# Shaping a nanobody against a DUF3859 domain

The target is a DUF3859 domain-containing protein from an unclassified Parabacteroides, and the sequence used may be a single domain of it. The site is a surface of loops and short stretches of strand, where acidic side chains lie among hydrophobic ones.

Target sequence: MPKIAPVFSIKSYGLYTAWDRGSKDLPKIIKHTLDIPAELGVEFGFILSVKKGKGEILEYCIDHPPFCDEDGKVMPPFVGTYFVNSNDFEFFLGDTIWEPADDKRGTWTLVVSYKGKEVARKCFNIF

Starting nanobody: DVQLQASGGGSVQAGGSLRLSCVASQNINIFRFMGWYRQVPGSQRERVALIDFEGIKYAGSVEGRFTISRDNAKNSIYLQMNNLKPEDSAVYYCRALYYITYWGQGTQVTVSS

A model of the two together, with the target as the first chain:
């Protein structure tokens, strides 16, 4: 039989409760929206569901407005990987608006890829 | 609601070593970055070392002598300071960024000739 490919779907997107990155619990959806207020502490992003993907590695990229680090250098897109540890896997891809809020305004493009192929994308407008 | 407690300062002769600790009241995984800063009276605080998910940065004056590290199980960061010089004398502060900045209380480091 051919190998069964993982199945990807966006379960929810928009505004979330504060994400405790030290907890195994995902943040909870507050409102489905692509329009995010530029306010400190606002949590936004999406939850991706991955079926039949145990053992696979996903890549993510968050492209963001050209805000700077403390040295005045424009920060590059945020990139990394996720290891899928079950055949019914969910994870949150997103960020929290941090000070100063004003330089976070603009388009945030959140992408998940698998073996070089895009499997999920959302574009948020921070206004 | 976030509290940072810095400790480990003291007096040492030039060439000596000290290790600073900063304990957070919350899981340090929530912080975008953490770091160490220092200040002498009449000057602005200067960044000494910074650690985030992407790496570590040091001030040029301390690179090769100071090492920042993180222990997630103890909600702590550390600053190992070796080959200390009188110029390193300052109040040292830990800093953490979640969505706003948090500062610890300072710990005095004094390096004598």
């Amino acid at each position: 039989m051919p190998k069964i490919a993982p199945v990807f779907s966006i379960k929810s997107y928009g505004l979330y409760t504060a994400w405790d990155r030290g907890s195994k619990d995902l943040p909870k959806i507050i409102k489905h929206t692509l329009d995010i207020p530029a306010e400190l502490g606002v949590e936004f992003g999406f939850i991706l569901s991955v079926k039949k993907g145990k053992g696979e590695i996903l890549e993510y990229c968050i492209d963001h407005p050209p805000f700077c680090d403390e040295d005045g250098k424009v920060m590059p897109p945020f990139v990394g990987t996720y290891f899928v540890n079950s055949n019914d896997f969910e994870f949150f891809l997103g960020d929290t608006i941090w000070e100063p809020a004003d330089d976070k305004r603009g388009t945030w493009t959140l992408v998940v890829s698998y073996k070089g192929k895009e499997v999920a994308r959302k574009c948020f407008n921070i206004f | 609601d976030v509290q940072l407690q810095a400790s480990g300062g003291g007096s040492v002769q030039a060439g000596g070593s000290l290790r600073l600790s900063c304990v957070a009241s919350q899981n340090i995984n929530i912080f975008r970055f953490m770091g160490w800063y220092r200040q002498v009276p009449g000057s602005q605080r200067e960044r000494v070392a910074l650690i985030d998910f992407e790496g570590i940065k040091y001030a040029g004056s301390v690179e090769g002598r100071f090492t920042i590290s993180r222990d997630n199980a103890k909600n702590s960061i550390y600053l190992q300071m070796n080959n200390l010089k009188p110029e390193d004398s300052a109040v040292y502060y830990c800093r953490a960024l979640y969505y706003i900045t948090y500062w610890g209380q300072g710990t005095q480091v004094t390096v004598s000739s």

Residues are numbered sequentially along each chain, not by an antibody scheme. Every structure and outcome here is a computed prediction, not a measurement.

At the start, the binder's Arg47, Lys57 and Arg95 form salt bridges with the target loop Asp69–Glu70–Asp71, and its Arg32 pairs with the target's Asp95. CDR3 lies against the target's Trp98 and Glu99. Each trial makes one mutation in the reference, the best design up to that point.

## The CDR2 loop

Trial 1 makes E54D in CDR2, where the binder's Glu54 only grazes the target's Phe78. The predicted verdict is a loss. Asp54 makes just marginal contact with the target's Tyr60 and Val79. Shortening the side chain preserves a negative charge that is probably ill suited to this acidic surface, although the contacts do not explain why aspartate fares worse than glutamate.

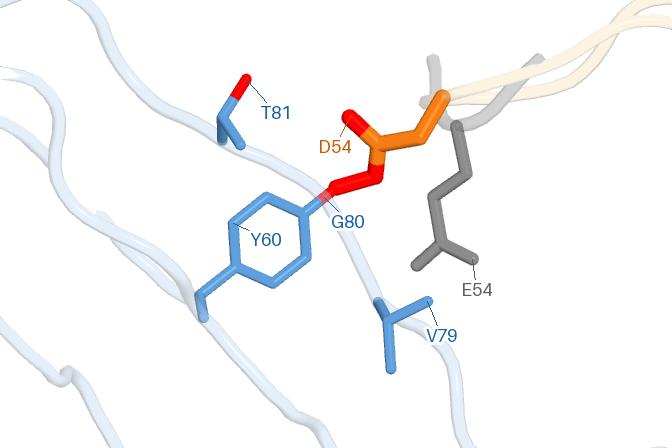
E54D near the target's Tyr60, Val79, Gly80 and Thr81, with the old binder laid onto the new pose, the old side chain gray, the new one orange and target residues blue. Only one of the repeated predictions is pictured each time, with dashes for its possible hydrogen bonds; the text follows the consensus of the predictions, so the two can differ.

Trial 2 replaces the same lightly engaged Glu54 through E54R. Predicted affinity rises, and this design becomes the reference. Arg54 forms a salt bridge with the target's Asp69 and a hydrogen bond to the backbone of Val74, while the neighboring binder residue Phe53 settles against the target's Met75 and Pro76. The binder's Tyr37 and Arg47 lose their bonds to Glu70, but a long, positive side chain facing the acidic loop appears to be worth the exchange.

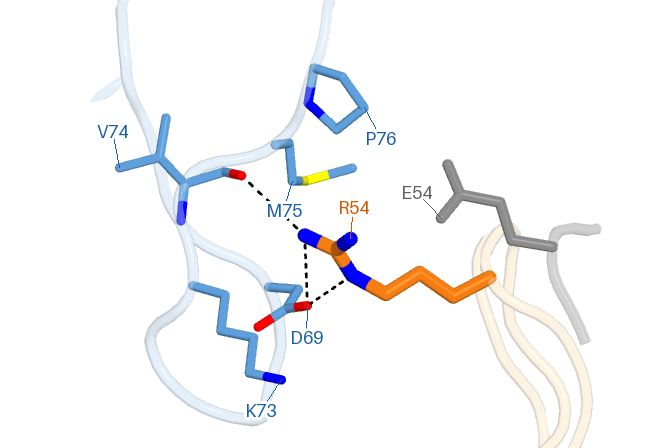
E54R with the target's Asp69, Lys73, Val74, Met75 and Pro76, the old binder laid onto the new pose.

## Side chains facing Glu70 and Glu99

Trial 3 introduces F33L in CDR1, where the binder's Phe33 rests against the target's Glu70. The outcome for modelled engagement is an improvement, and Leu33 joins Arg54 in the reference. Leucine keeps the Glu70 contact, while the binder's Leu97 loses its contact with the target's Trp98. The contacts offer no clear explanation, though a smaller, nonaromatic side chain may fit more easily beside the acidic loop.

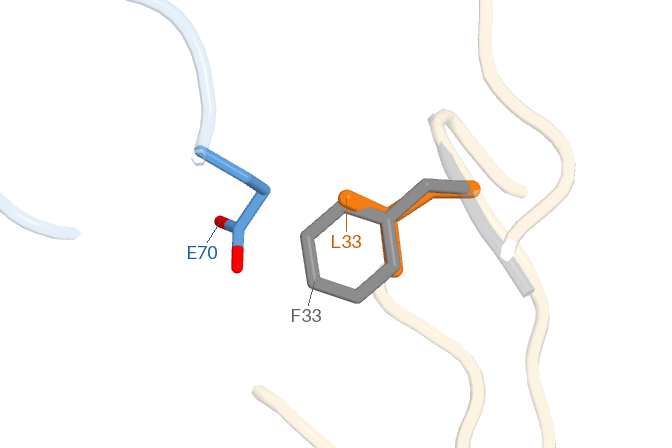
F33L beside the target's Glu70.

Trial 4 tests L97F in CDR3, whose Leu97 now lies against the target's Glu99. The prediction is a large loss. Phe97 touches both Trp98 and Glu99, and the binder adds a hydrogen bond from Arg32 to the backbone of the target's Thr96 and packing from Ile100 onto Glu99. However, its Phe53 parts from the target's Pro76. The bulkier ring may shift the binder and spoil its fit elsewhere, so added contacts need not mean a better design.

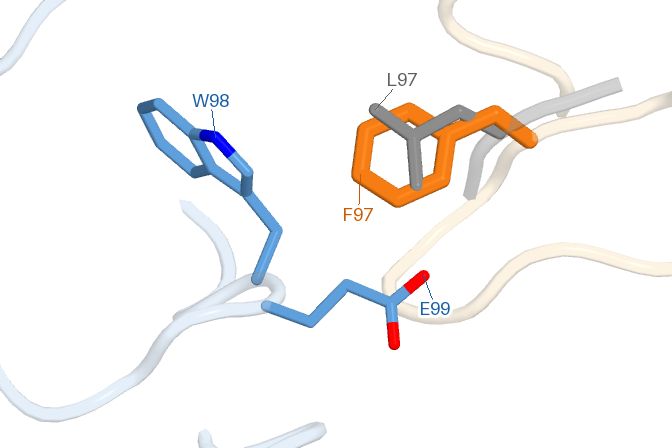
L97F with the target's Trp98 and Glu99.

## Around the site, from Arg21 to Met75

Trial 5 makes N29G in CDR1, where the binder's Asn29 brushes the target's Arg21. Predicted affinity is flat, so the reference stands. Gly29 has no persistent contact with the target, which suggests that the asparagine side chain contributes little here.

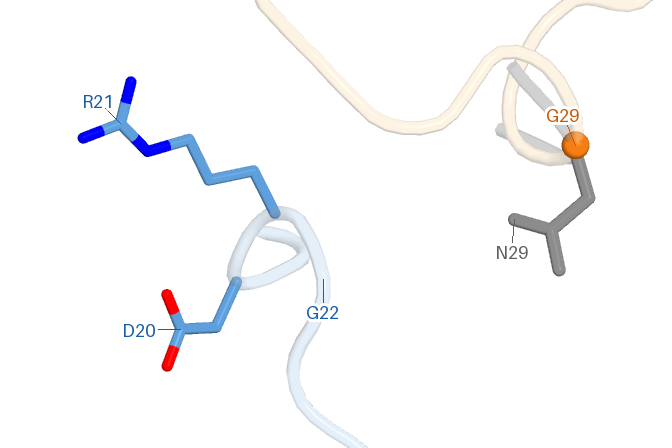
N29G near the target's Asp20, Arg21 and Gly22.

Trial 6 applies L50M to a CDR2 leucine that packs against the target's Glu70. Modelled engagement is essentially unchanged. Met50 makes the same contact, and either nonpolar side chain seems able to cover the hydrocarbon portion of the glutamate.

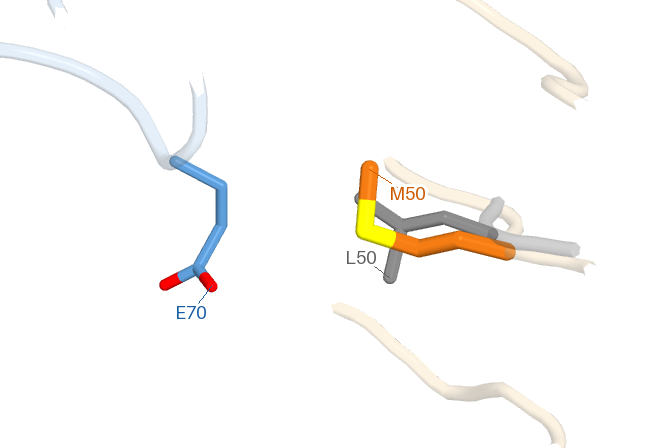
L50M beside the target's Glu70.

Trial 7 introduces Y98F in CDR3, where the binder's Tyr98 skims the target's Ala18, Trp19, Thr96 and Trp98. The predicted verdict is neutral. Phe98 retains light contact with all but Ala18, so the tyrosine hydroxyl appears dispensable.

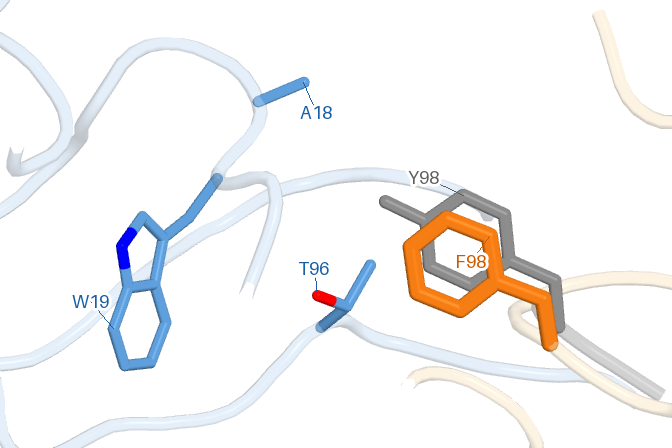
Y98F near the target's Ala18, Trp19 and Thr96.

Trial 8 returns with N29A to the binder's Asn29 and its faint contact with the target's Arg21. Predicted affinity stays level. Like glycine, alanine finds no steady partner, supporting the view that this position carries little of the interface.

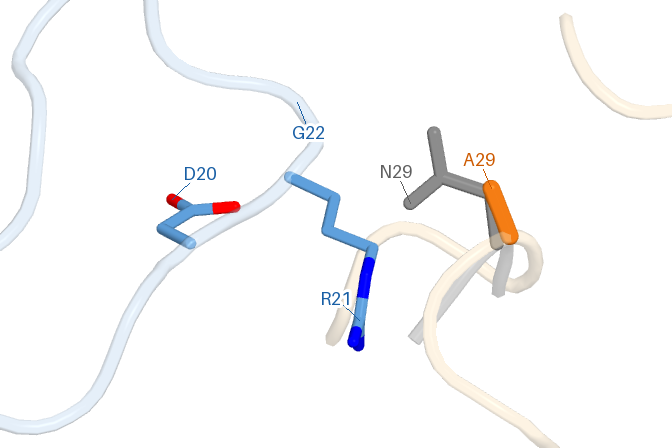
N29A near the target's Asp20, Arg21 and Gly22.

Trial 9 tests F53M, changing the CDR2 ring that sits on the target's Met75 and Pro76. The computed outcome is no appreciable change. Met53 keeps Met75 and trades Pro76 for Phe78. This hydrophobic patch apparently accepts a flexible nonpolar chain as readily as an aromatic ring.

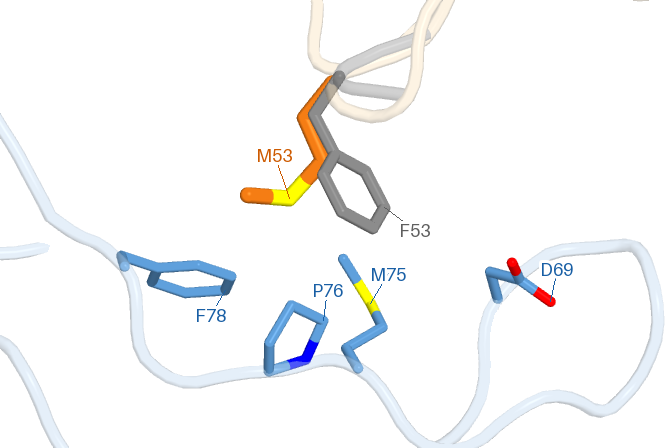
F53M with the target's Asp69, Met75, Pro76 and Phe78.

Trial 10 makes L33P at the CDR1 leucine lying against the target's Glu70. The predicted verdict is neutral, and Leu33 stays. Pro33 hardly reaches Glu70, and the binder's Leu50 also loses hold of it. Meanwhile the binder's Gln26 packs against the target's Asp20, and its Asn27 forms hydrogen bonds to that residue. Proline restricts the backbone and may reposition CDR1, with gains in one place offsetting losses in another.

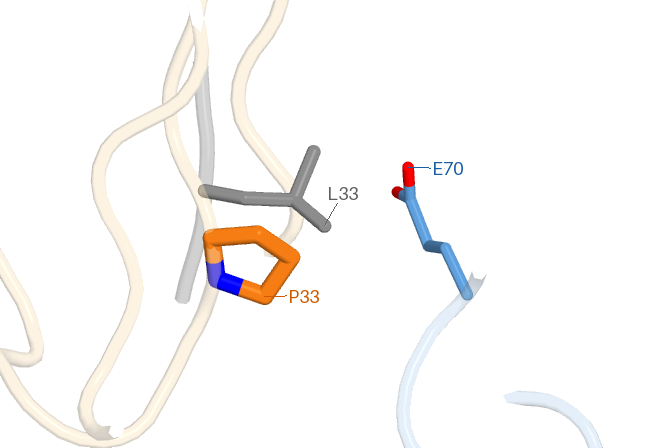
L33P near the target's Glu70.

## CDR3 along Trp98 and Glu99

Trial 11 introduces Y99F. The binder's Tyr99 packs against the target's Leu40, Gly41 and Trp98, and shares a main-chain hydrogen bond with Glu99. Predicted affinity is about the same. Phe99 preserves all these contacts and adds the target's Thr96, implying that the hydroxyl is not what holds this residue in place.

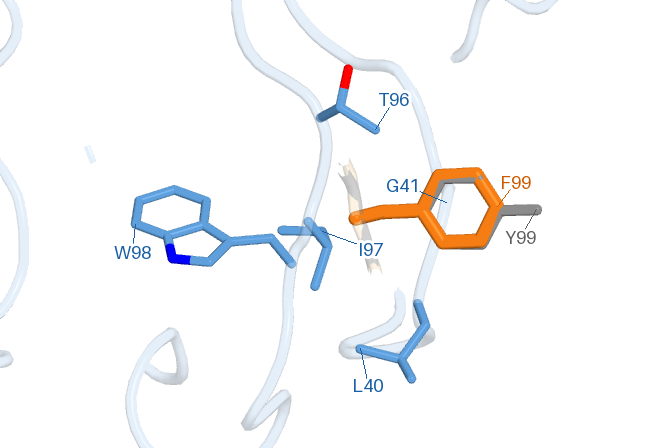
Y99F with the target's Leu40, Gly41, Thr96, Ile97 and Trp98.

Trial 12 applies T101K to the binder's Thr101, which hydrogen bonds to the target's Glu99 through both backbone and side chain. Modelled engagement worsens. Lys101 keeps the backbone bond, but its side chain merely lies against Glu99 without forming a salt bridge. The binder also loses the packing of Leu50 on Glu70 and of Leu97 on Glu99. A short, well-placed hydroxyl seems more useful here than an opposite charge that fails to pair.

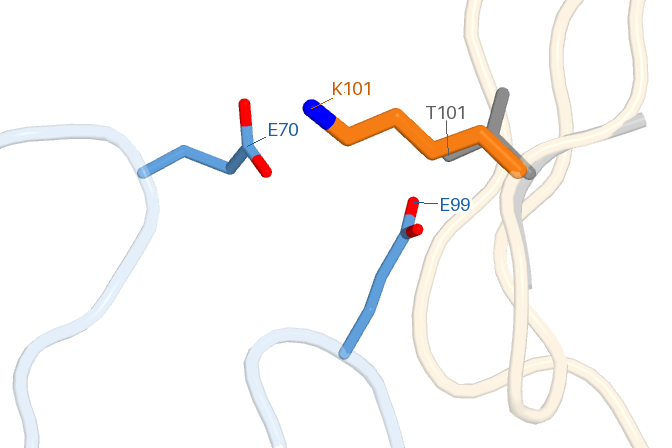
T101K with the target's Glu70 and Glu99.

Trial 13 tests Y99M, again at the tyrosine that covers the target's Leu40, Gly41 and Trp98 and bonds to the backbone of Glu99. The predicted verdict is a loss. Met99 keeps the main-chain bond but packs only against Gly41, although the binder's Leu97 regains Trp98. Since phenylalanine is tolerated and methionine is not, a broad aromatic ring is probably needed to span this surface.

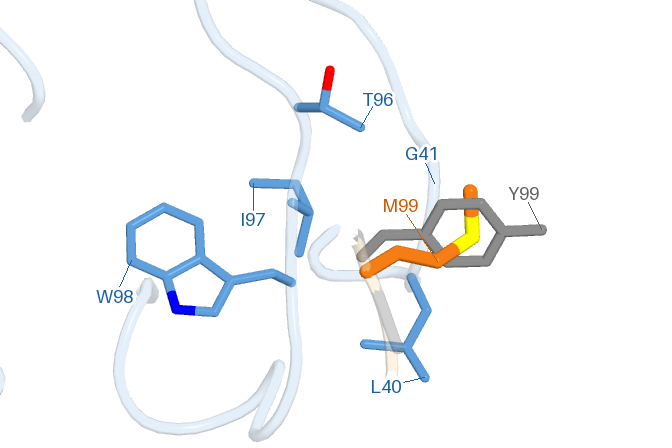
Y99M with the target's Leu40, Gly41, Thr96, Ile97 and Trp98.

## The CDR1 loop

Trial 14 makes L33I in the reference, whose Leu33 contacts the target's Glu70. Predicted affinity holds steady, and leucine is retained. Ile33 packs against the same glutamate. With leucine, isoleucine and proline all comparable, the preference at this position seems to be for less bulk than phenylalanine rather than for one exact shape.

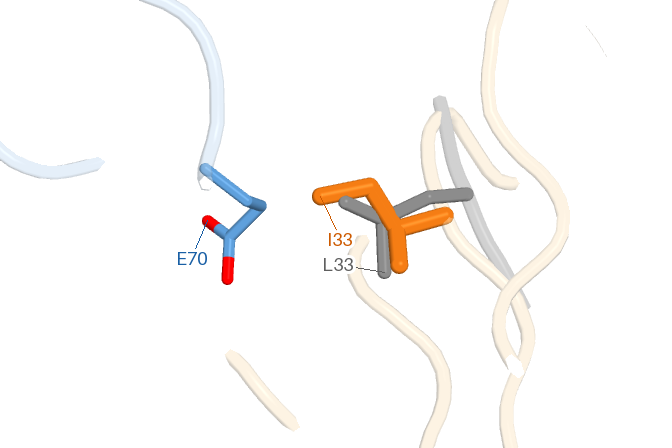
L33I beside the target's Glu70.

Trial 15 introduces R32Y, replacing the binder arginine that forms a salt bridge with the target's Asp95 and packs against Trp98. The outcome for modelled engagement is a large loss. Tyr32 still touches Trp98 and makes hydrogen bonds to Asp95 and the backbone of Thr96. The binder's Leu97 and Tyr98 also gain packing, on Trp98 and Thr96 respectively. The likely cost is the lost charge pair, for which neutral hydrogen bonds and extra packing do not compensate.

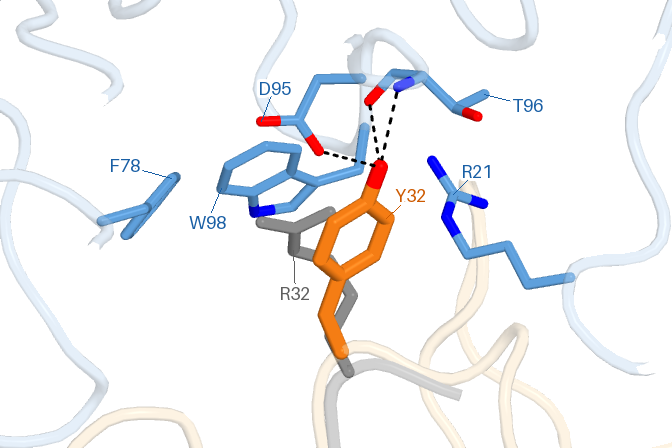
R32Y with the target's Arg21, Phe78, Asp95, Thr96 and Trp98.

Trial 16 tests I30N, where the binder's Ile30 makes only glancing contact with the target's Arg21. The predicted verdict is a gain, and the mutation enters the reference. Asn30 packs against the target's Asp20 and forms hydrogen bonds to it and to the backbone of Arg21, while the binder's Asn27 comes to rest on Gly22. An amide can satisfy polar groups that isoleucine cannot, which probably helps secure CDR1 to this loop.

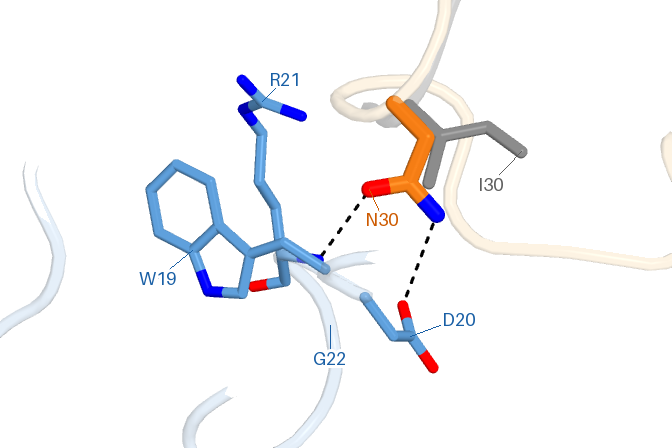
I30N with the target's Trp19, Asp20, Arg21 and Gly22.

## The assembled interface

The best design combines E54R, F33L and I30N. It is predicted to engage the target far better than the starting nanobody, and its interface is modelled with confidence.

Final nanobody: DVQLQASGGGSVQAGGSLRLSCVASQNINNFRLMGWYRQVPGSQRERVALIDFRGIKYAGSVEGRFTISRDNAKNSIYLQMNNLKPEDSAVYYCRALYYITYWGQGTQVTVSS

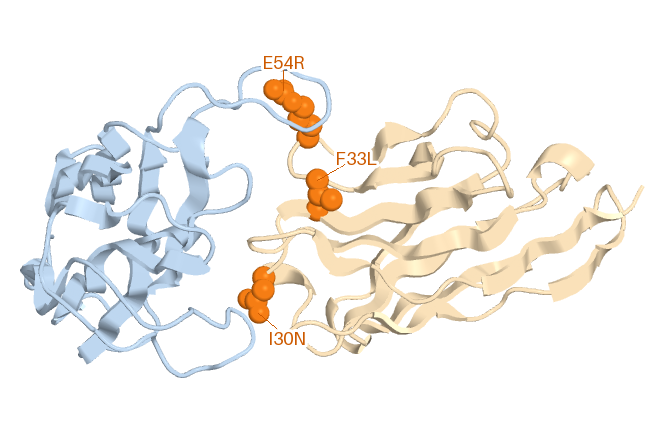
The whole final complex, with the target pale blue, the binder pale orange and the side chains that differ from the start as orange spheres.

The predictions favor a binder that meets this target's acidic groups with well-placed positive charges. The binder's Arg32 pairs with Asp95 and its Arg54 with Asp69. Its Arg47 and Lys57 pair with Asp71 and its Arg95 with Glu70, although those three positions are not varied here.

Along the target's Trp98 and Glu99, the predictions favor an aromatic ring at binder position 99, leucine at 97 and threonine at 101. They favor asparagine at 30 for the target's Asp20–Arg21 loop, and a modest aliphatic residue at 33 beside Glu70. Binder positions 50 and 53 accept methionine, 98 accepts phenylalanine, and 29 tolerates glycine or alanine.

The choices they disfavor are an acid at 54, phenylalanine at 33, methionine at 99, lysine at 101 and, most strongly, phenylalanine at 97 or tyrosine in place of Arg32.